Interviewer: What surface does this minibinder cover on its target, a YdhG-like domain-containing protein from Actinomycetes?

The target sequence is MNTSSHQIGVWLDQLPADRRAEVEALAGQVRAAVPGLDEAIKWNRLTFTAGGDWHHWVCAVAATKHGASLSLHKGALLDDPERLLTGDGQYLRTVPGARAGEHAAALADLLRQAVDRQRDMLPG

The starting binder is SSPAEEARLSAEVQRIFAELFAQFAEVMNRPGLGQLRAVKRALQQFIEFVKSLLRQGFDIRYARFYVNSAQIMVEMLELQIAELEEEEEEEQ

Structure prediction before any mutation:
């Protein structure tokens, strides 16, 4: 599997203009917070990782009917003092794009934690 | 449990995981409710299989990774299923 700016461009071109703008805004926040992550379209999402490790991907941006959203692979591990994360699963957490824009510093902190803990695992 | 049996079981877990990971990617890229639900059930069964081996005392190589990863795939499938269920309700 490889990262391709062409692949990402094709995927973005398939989105309605408003969803594309929202996805690009979220992706911009990820790139600003943690430069140099690998990017690929995986599982119908713009997915980010470090070190080419797609089993321990860091985060992924989806275009949903309700807007763009950012999922954090093991969001349950992260310290979230501003309560930005949503979701009640054991591991996965999500940030709606609208909340992400209003809480840029908190999201950047969550993203840095996610990269730092990319290969950490929850107990049991 | 013998080291040979643990090696065999670890290889079996790895083989099943690789197949389920491929199925997950396939259904997430071309989603349909029935297939999403089937892959979710298979991943849940896989999680219980690995956990059962651990309860029996087997040392399964990378067991925490497989359980963590499978559970995260289940949670991604749940998001996709919920979105498609909303679409179905709106069409009816």

Designer: A surface made mostly of loops and rich in aromatic side chains. The binder's first helix lies against target W43 and H55. Its third runs from target M121, past H73 and the G89 to L92 loop, to K65 and H66. Every structure and binding effect here is a computer prediction, not a measurement.

Interviewer: Should I expect K51L+E90Y to boost binding?

Designer: No, expect a decline. Binder position 51, in the second helix, has no steady target contact with either residue. Binder E90, ending the third helix, forms a salt bridge with target K65 that uncharged tyrosine cannot replace, which may explain the loss.

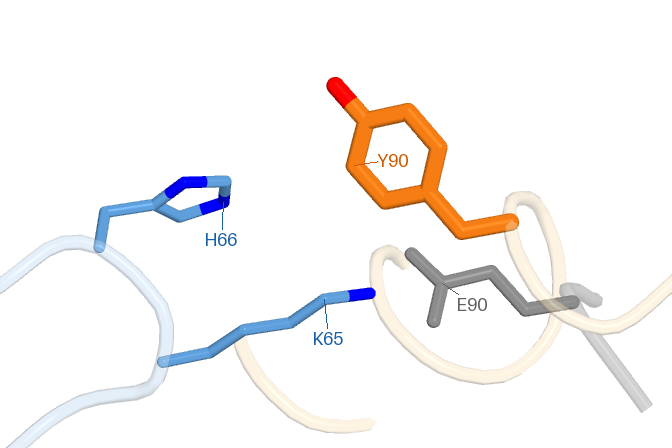
E90Y near target K65 and H66, with the old side chain gray, the new one orange and target residues blue. Each close-up shows one of several predicted models, with close polar atoms joined by dashes; the discussion ignores those that don't recur across predictions.

Interviewer: Does F21S+E75W make the binder stick better?

Designer: No, predicted binding is far worse, with no reliable placement on the target. Binder F21 normally rests against target W43 and H55, while binder E75 hydrogen-bonds to the backbone of target Q90, Y91 and L92. Serine offers little packing surface, and bulky tryptophan probably cannot reproduce those bonds.

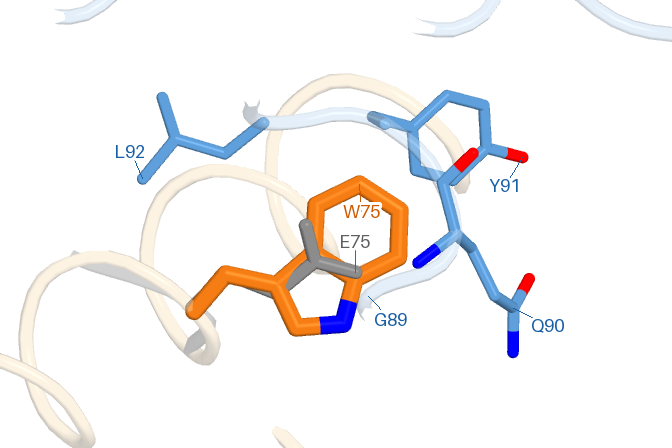
E75W laid onto the earlier pose, with target G89 to L92.

Interviewer: Is binding lost with F24M+N29T?

Designer: Yes, predicted binding declines. Both first-helix residues touch target W43 in the baseline, and binder N29 also hydrogen-bonds to the backbone of target W43 and N44. Neither replacement keeps a steady contact, so the helix probably holds that loop less well.

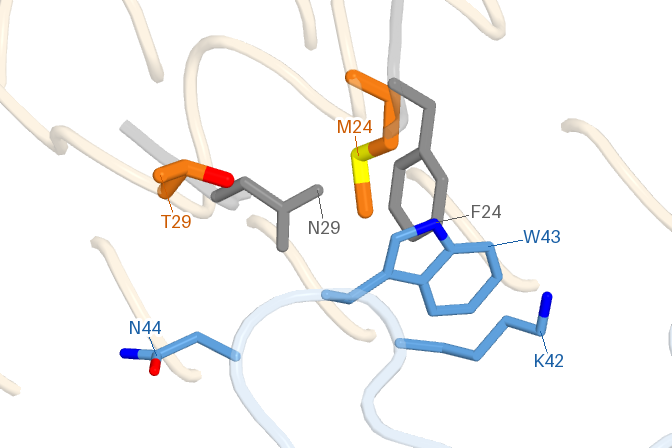
F24M+N29T with target K42, W43 and N44.

Interviewer: Does M28R+F65L favour or disfavour binding?

Designer: The prediction strongly disfavours it. Arginine at binder position 28 still touches target W43, as methionine does, but brings positive charge close to target K42. In the third helix, binder F65 lies against target H55, H56 and M121, whereas leucine only grazes M121. Repulsion and lost packing could both contribute.

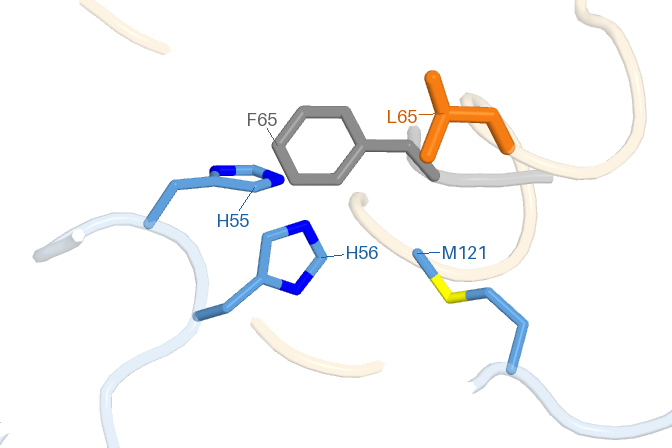
F65L with target H55, H56 and M121.

Interviewer: Would you expect a boost from N29D+E75D?

Designer: No, a decline is predicted. Aspartate at binder position 75 keeps the backbone bonds to target Q90 through L92. At position 29 it loses those to target W43 and N44, perhaps because it lacks asparagine's hydrogen-bond donor. That is the more visible damage, though the swaps aren't tested separately.

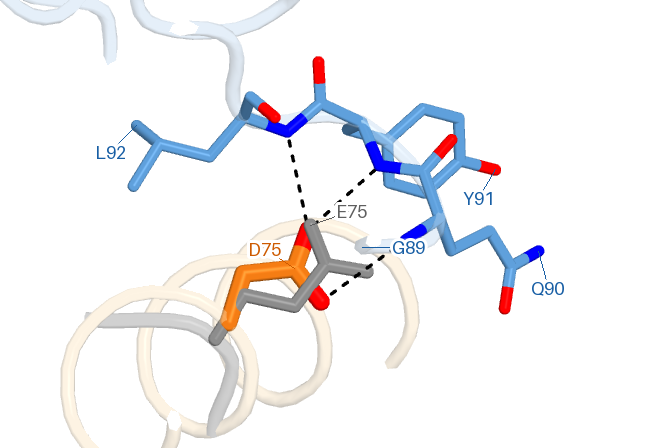
E75D with target G89 to L92.

Interviewer: Does M28N+I72L improve the hold on the target?

Designer: No, modelled binding is much worse. The small, polar asparagine loses binder M28's contact with target W43. Leucine at binder position 72 keeps target H73 and Y91 and adds K74 and M121, but binder F21 and F65 lose aromatic partners. The new contacts may come with a poorer overall fit.

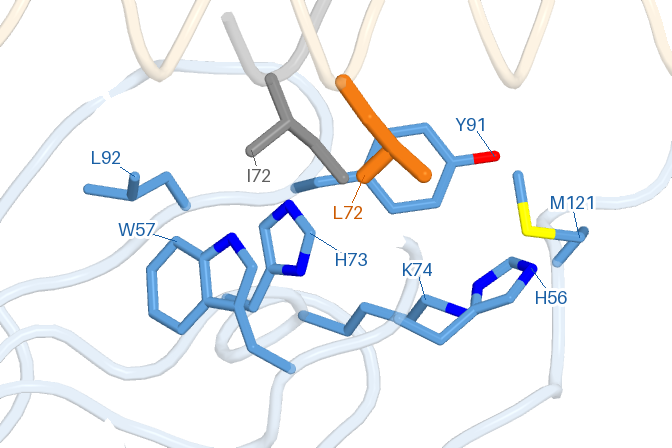
I72L with target H73, K74, Y91 and M121.

Interviewer: Do we lose binding with F17H+I72V?

Designer: No, a gain is predicted, and this candidate becomes the baseline. Binder position 17, in the first helix, only brushes target H55 before and after. The smaller valine meets target H73 and Y91 just as isoleucine does, and binder N68 loses a hydrogen bond to target Y91. The contacts don't explain the gain.

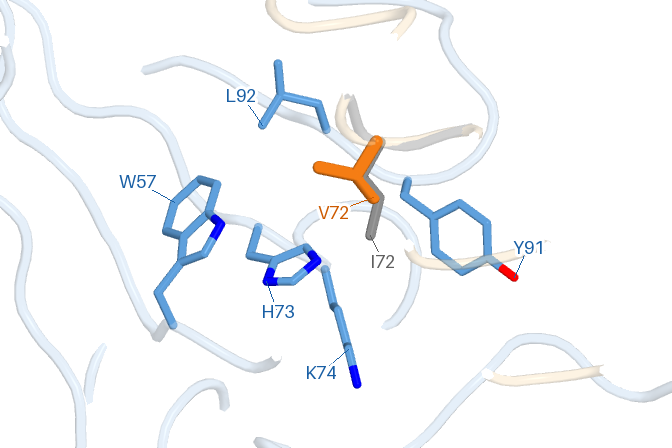
I72V with target W57, H73 and Y91.

Interviewer: Is F21Q+R64Y favourable or unfavourable?

Designer: Neither, according to the prediction, so the baseline stays. Glutamine gives up most of binder F21's contact with target W43 and H55. Tyrosine trades third-helix R64's contacts with target M121 and L122 for one with G124, and binder N68 regains its bond to target Y91. Either these changes offset each other or both positions are fairly tolerant.

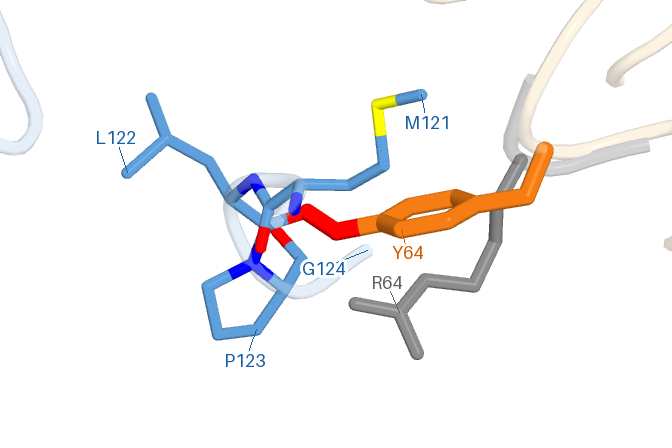
R64Y with target M121 to G124.

Interviewer: Should M76K+E86Q boost binding?

Designer: No, expect a steep decline, with no dependable bound structure. Binder M76, midway along the third helix, sits against target R45, W57 and L92, so lysine would put positive charge in a largely nonpolar spot beside an arginine. Glutamine also removes the charge that binder E86 pairs with target K65. Either could be costly.

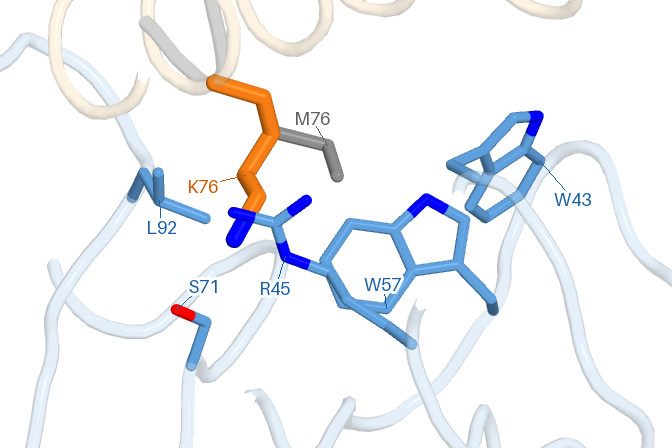
M76K laid onto the earlier pose, with target R45, W57 and L92.

Interviewer: Does the binder stick better with R64M+E75N?

Designer: No, it is predicted to bind far worse, in a shifted position. Methionine loses binder R64's contacts with target M121 and L122. Asparagine at binder position 75 bonds to target H73 instead of the Q90 to L92 backbone, and binder F21 and F24 leave target W43. This suggests the backbone bonds help position the whole binder.

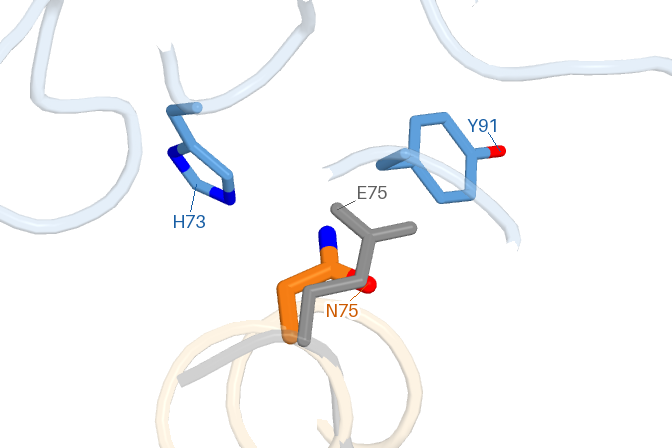
E75N with target H73 and Y91, the old binder laid onto the new pose.

Interviewer: Is binding lost with E75M+E86A?

Designer: Yes, predicted binding falls sharply, and no convincing pose emerges. Methionine is about as long as binder E75 but lacks its oxygens for bonding to the target backbone. Alanine can make neither binder E86's salt bridge to target K65 nor its hydrogen bond to target H66. Two polar anchors presumably go together.

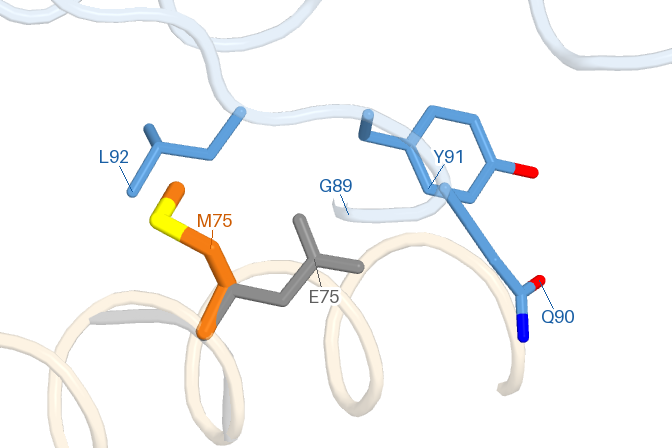
E75M laid onto the earlier pose, with target G89 to L92.

Interviewer: How about R64F+E75Q, favourable or not?

Designer: It disfavours binding in the model. Phenylalanine at binder position 64 leaves target M121 and L122 for G124, much as tyrosine does. Glutamine keeps binder E75's backbone bonds, though a neutral amide may hold them less firmly than a carboxylate. Binder Q71 and L79 also lose touch with target Y91 and L92, respectively.

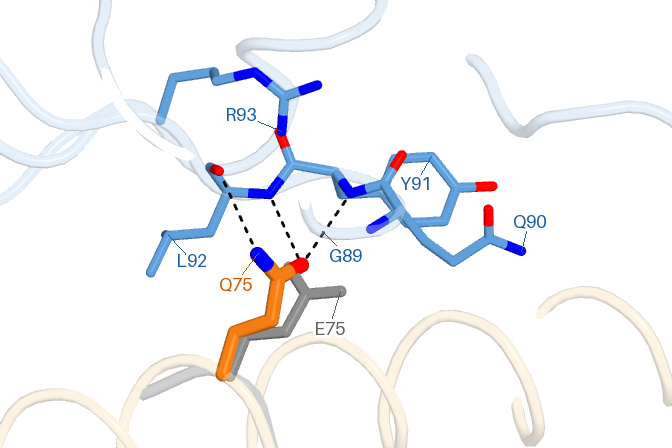
E75Q with target G89 to R93.

Interviewer: Should I expect a boost from L79D+E83D?

Designer: No, expect little change, and the baseline stands. Further along the third helix, binder L79 touches target L92, and binder E83 meets target T64 and the K65 backbone. Both short aspartates barely reach the target, suggesting that these contacts contribute little.

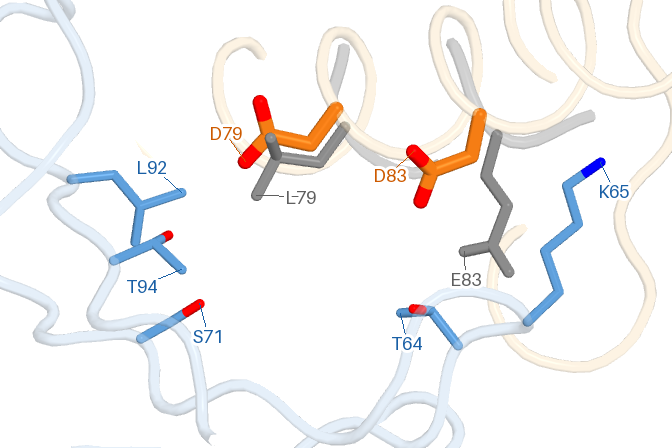
L79D+E83D with target T64, K65, L92 and T94.

Interviewer: Does V72Q+M76I make it stick better?

Designer: No, computed binding is much worse. Glutamine at binder position 72 gains a hydrogen bond to target W57 but loses Y91. Branched isoleucine at position 76 keeps target W57 and adds W43, but loses R45 and L92. Binder N29's backbone bonds vanish too, so changing these central side chains may unsettle the wider interface.

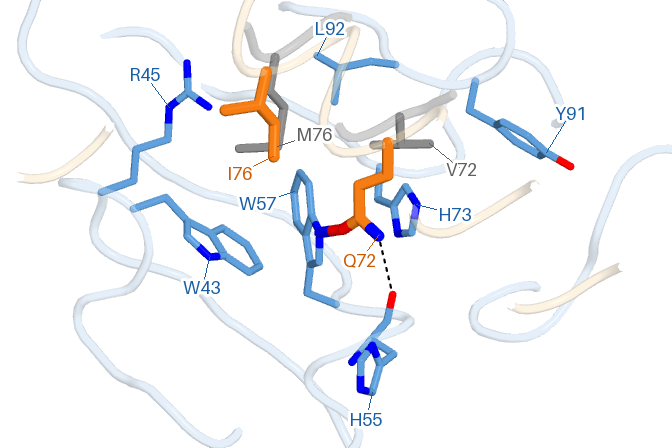
V72Q+M76I with target W43, R45, W57, H73, Y91 and L92.

Interviewer: Does N29Y+E75D cost any binding?

Designer: Yes, a large loss is predicted. Aspartate again preserves binder E75's bonds, while tyrosine at binder position 29 merely rests against target N44, without asparagine's backbone bonds. The drop exceeds that with N29D+E75D, hinting that bulk is unwelcome there, although the baselines differ.

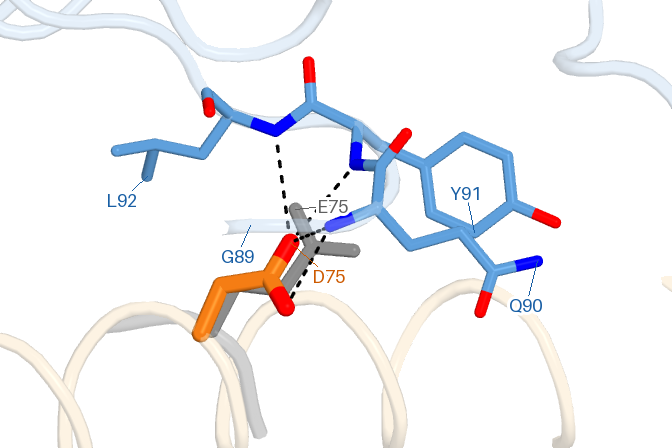
E75D with target G89 to L92.

Interviewer: Does Q71K+E90R favour or disfavour binding?

Designer: It is predicted to disfavour it. Lysine at binder position 71 gains a hydrogen bond to target Q90 but loses glutamine's contact with target Y91. Arginine replaces binder E90's salt bridge with a like charge beside target K65, a plausible penalty.

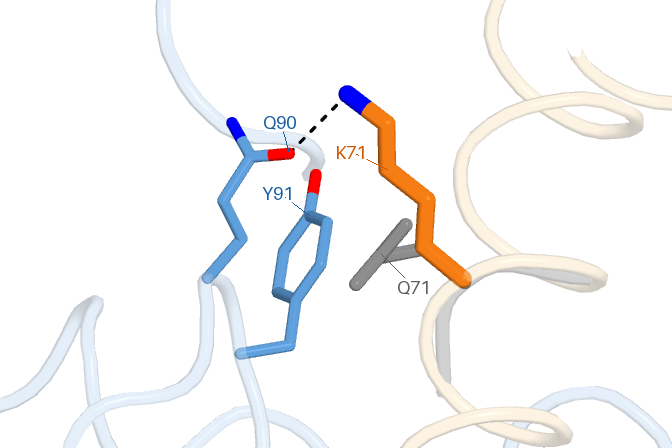
Q71K with target Q90 and Y91.

Interviewer: Should I expect F65Q+N68E to boost binding?

Designer: Yes, a boost is predicted, making this the new baseline. Glutamine exchanges binder F65's contacts with target H55, H56 and M121 for one with L122. Glutamate at binder position 68 keeps target Y91, leaves M121 and forms a salt bridge with K74, though it also nears negatively charged target D120. The bridge may drive the gain, but the swaps arrive together.

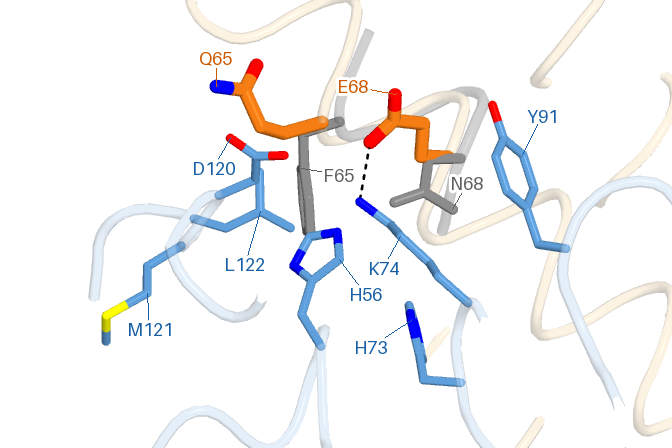
F65Q+N68E with target H56, K74, Y91, D120, M121 and L122.

Interviewer: Which design comes out best overall?

Designer: That one, carrying F17H+F65Q+N68E+I72V. It is predicted to bind better than the start, with a confidently modelled interface in which binder R64 now forms a salt bridge with target D120.

Its sequence is SSPAEEARLSAEVQRIHAELFAQFAEVMNRPGLGQLRAVKRALQQFIEFVKSLLRQGFDIRYARQYVESAQVMVEMLELQIAELEEEEEEEQ

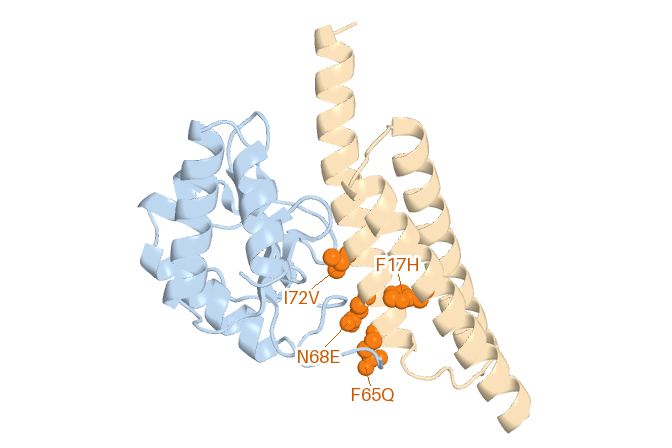
The final complex, with the target pale blue, the binder pale orange and side chains that differ from the start as orange spheres.

Interviewer: So what does this target want from a binder?

Designer: With every swap made in a pair, individual roles remain inferences. The predictions favour glutamate at binder position 75, bonding to the backbone of target Q90 through L92, and asparagine at 29, bonding to that of target W43 and N44. Every candidate that changes either fares worse.

They also favour nonpolar packing: binder F24 and M28 against target W43, a compact V72 against target H73 and Y91, and a flexible M76 against target W57 and L92. Acidic residues suit binder position 68, facing target K74, and positions 86 and 90, near target H66 and K65. Binder positions 21, 64, 79 and 83 look more forgiving, and 65 need not be aromatic.

The predictions argue against positive charge next to target K42, R45 or K65, polar replacements in the central packing, and side chains that give up the backbone hydrogen bonds.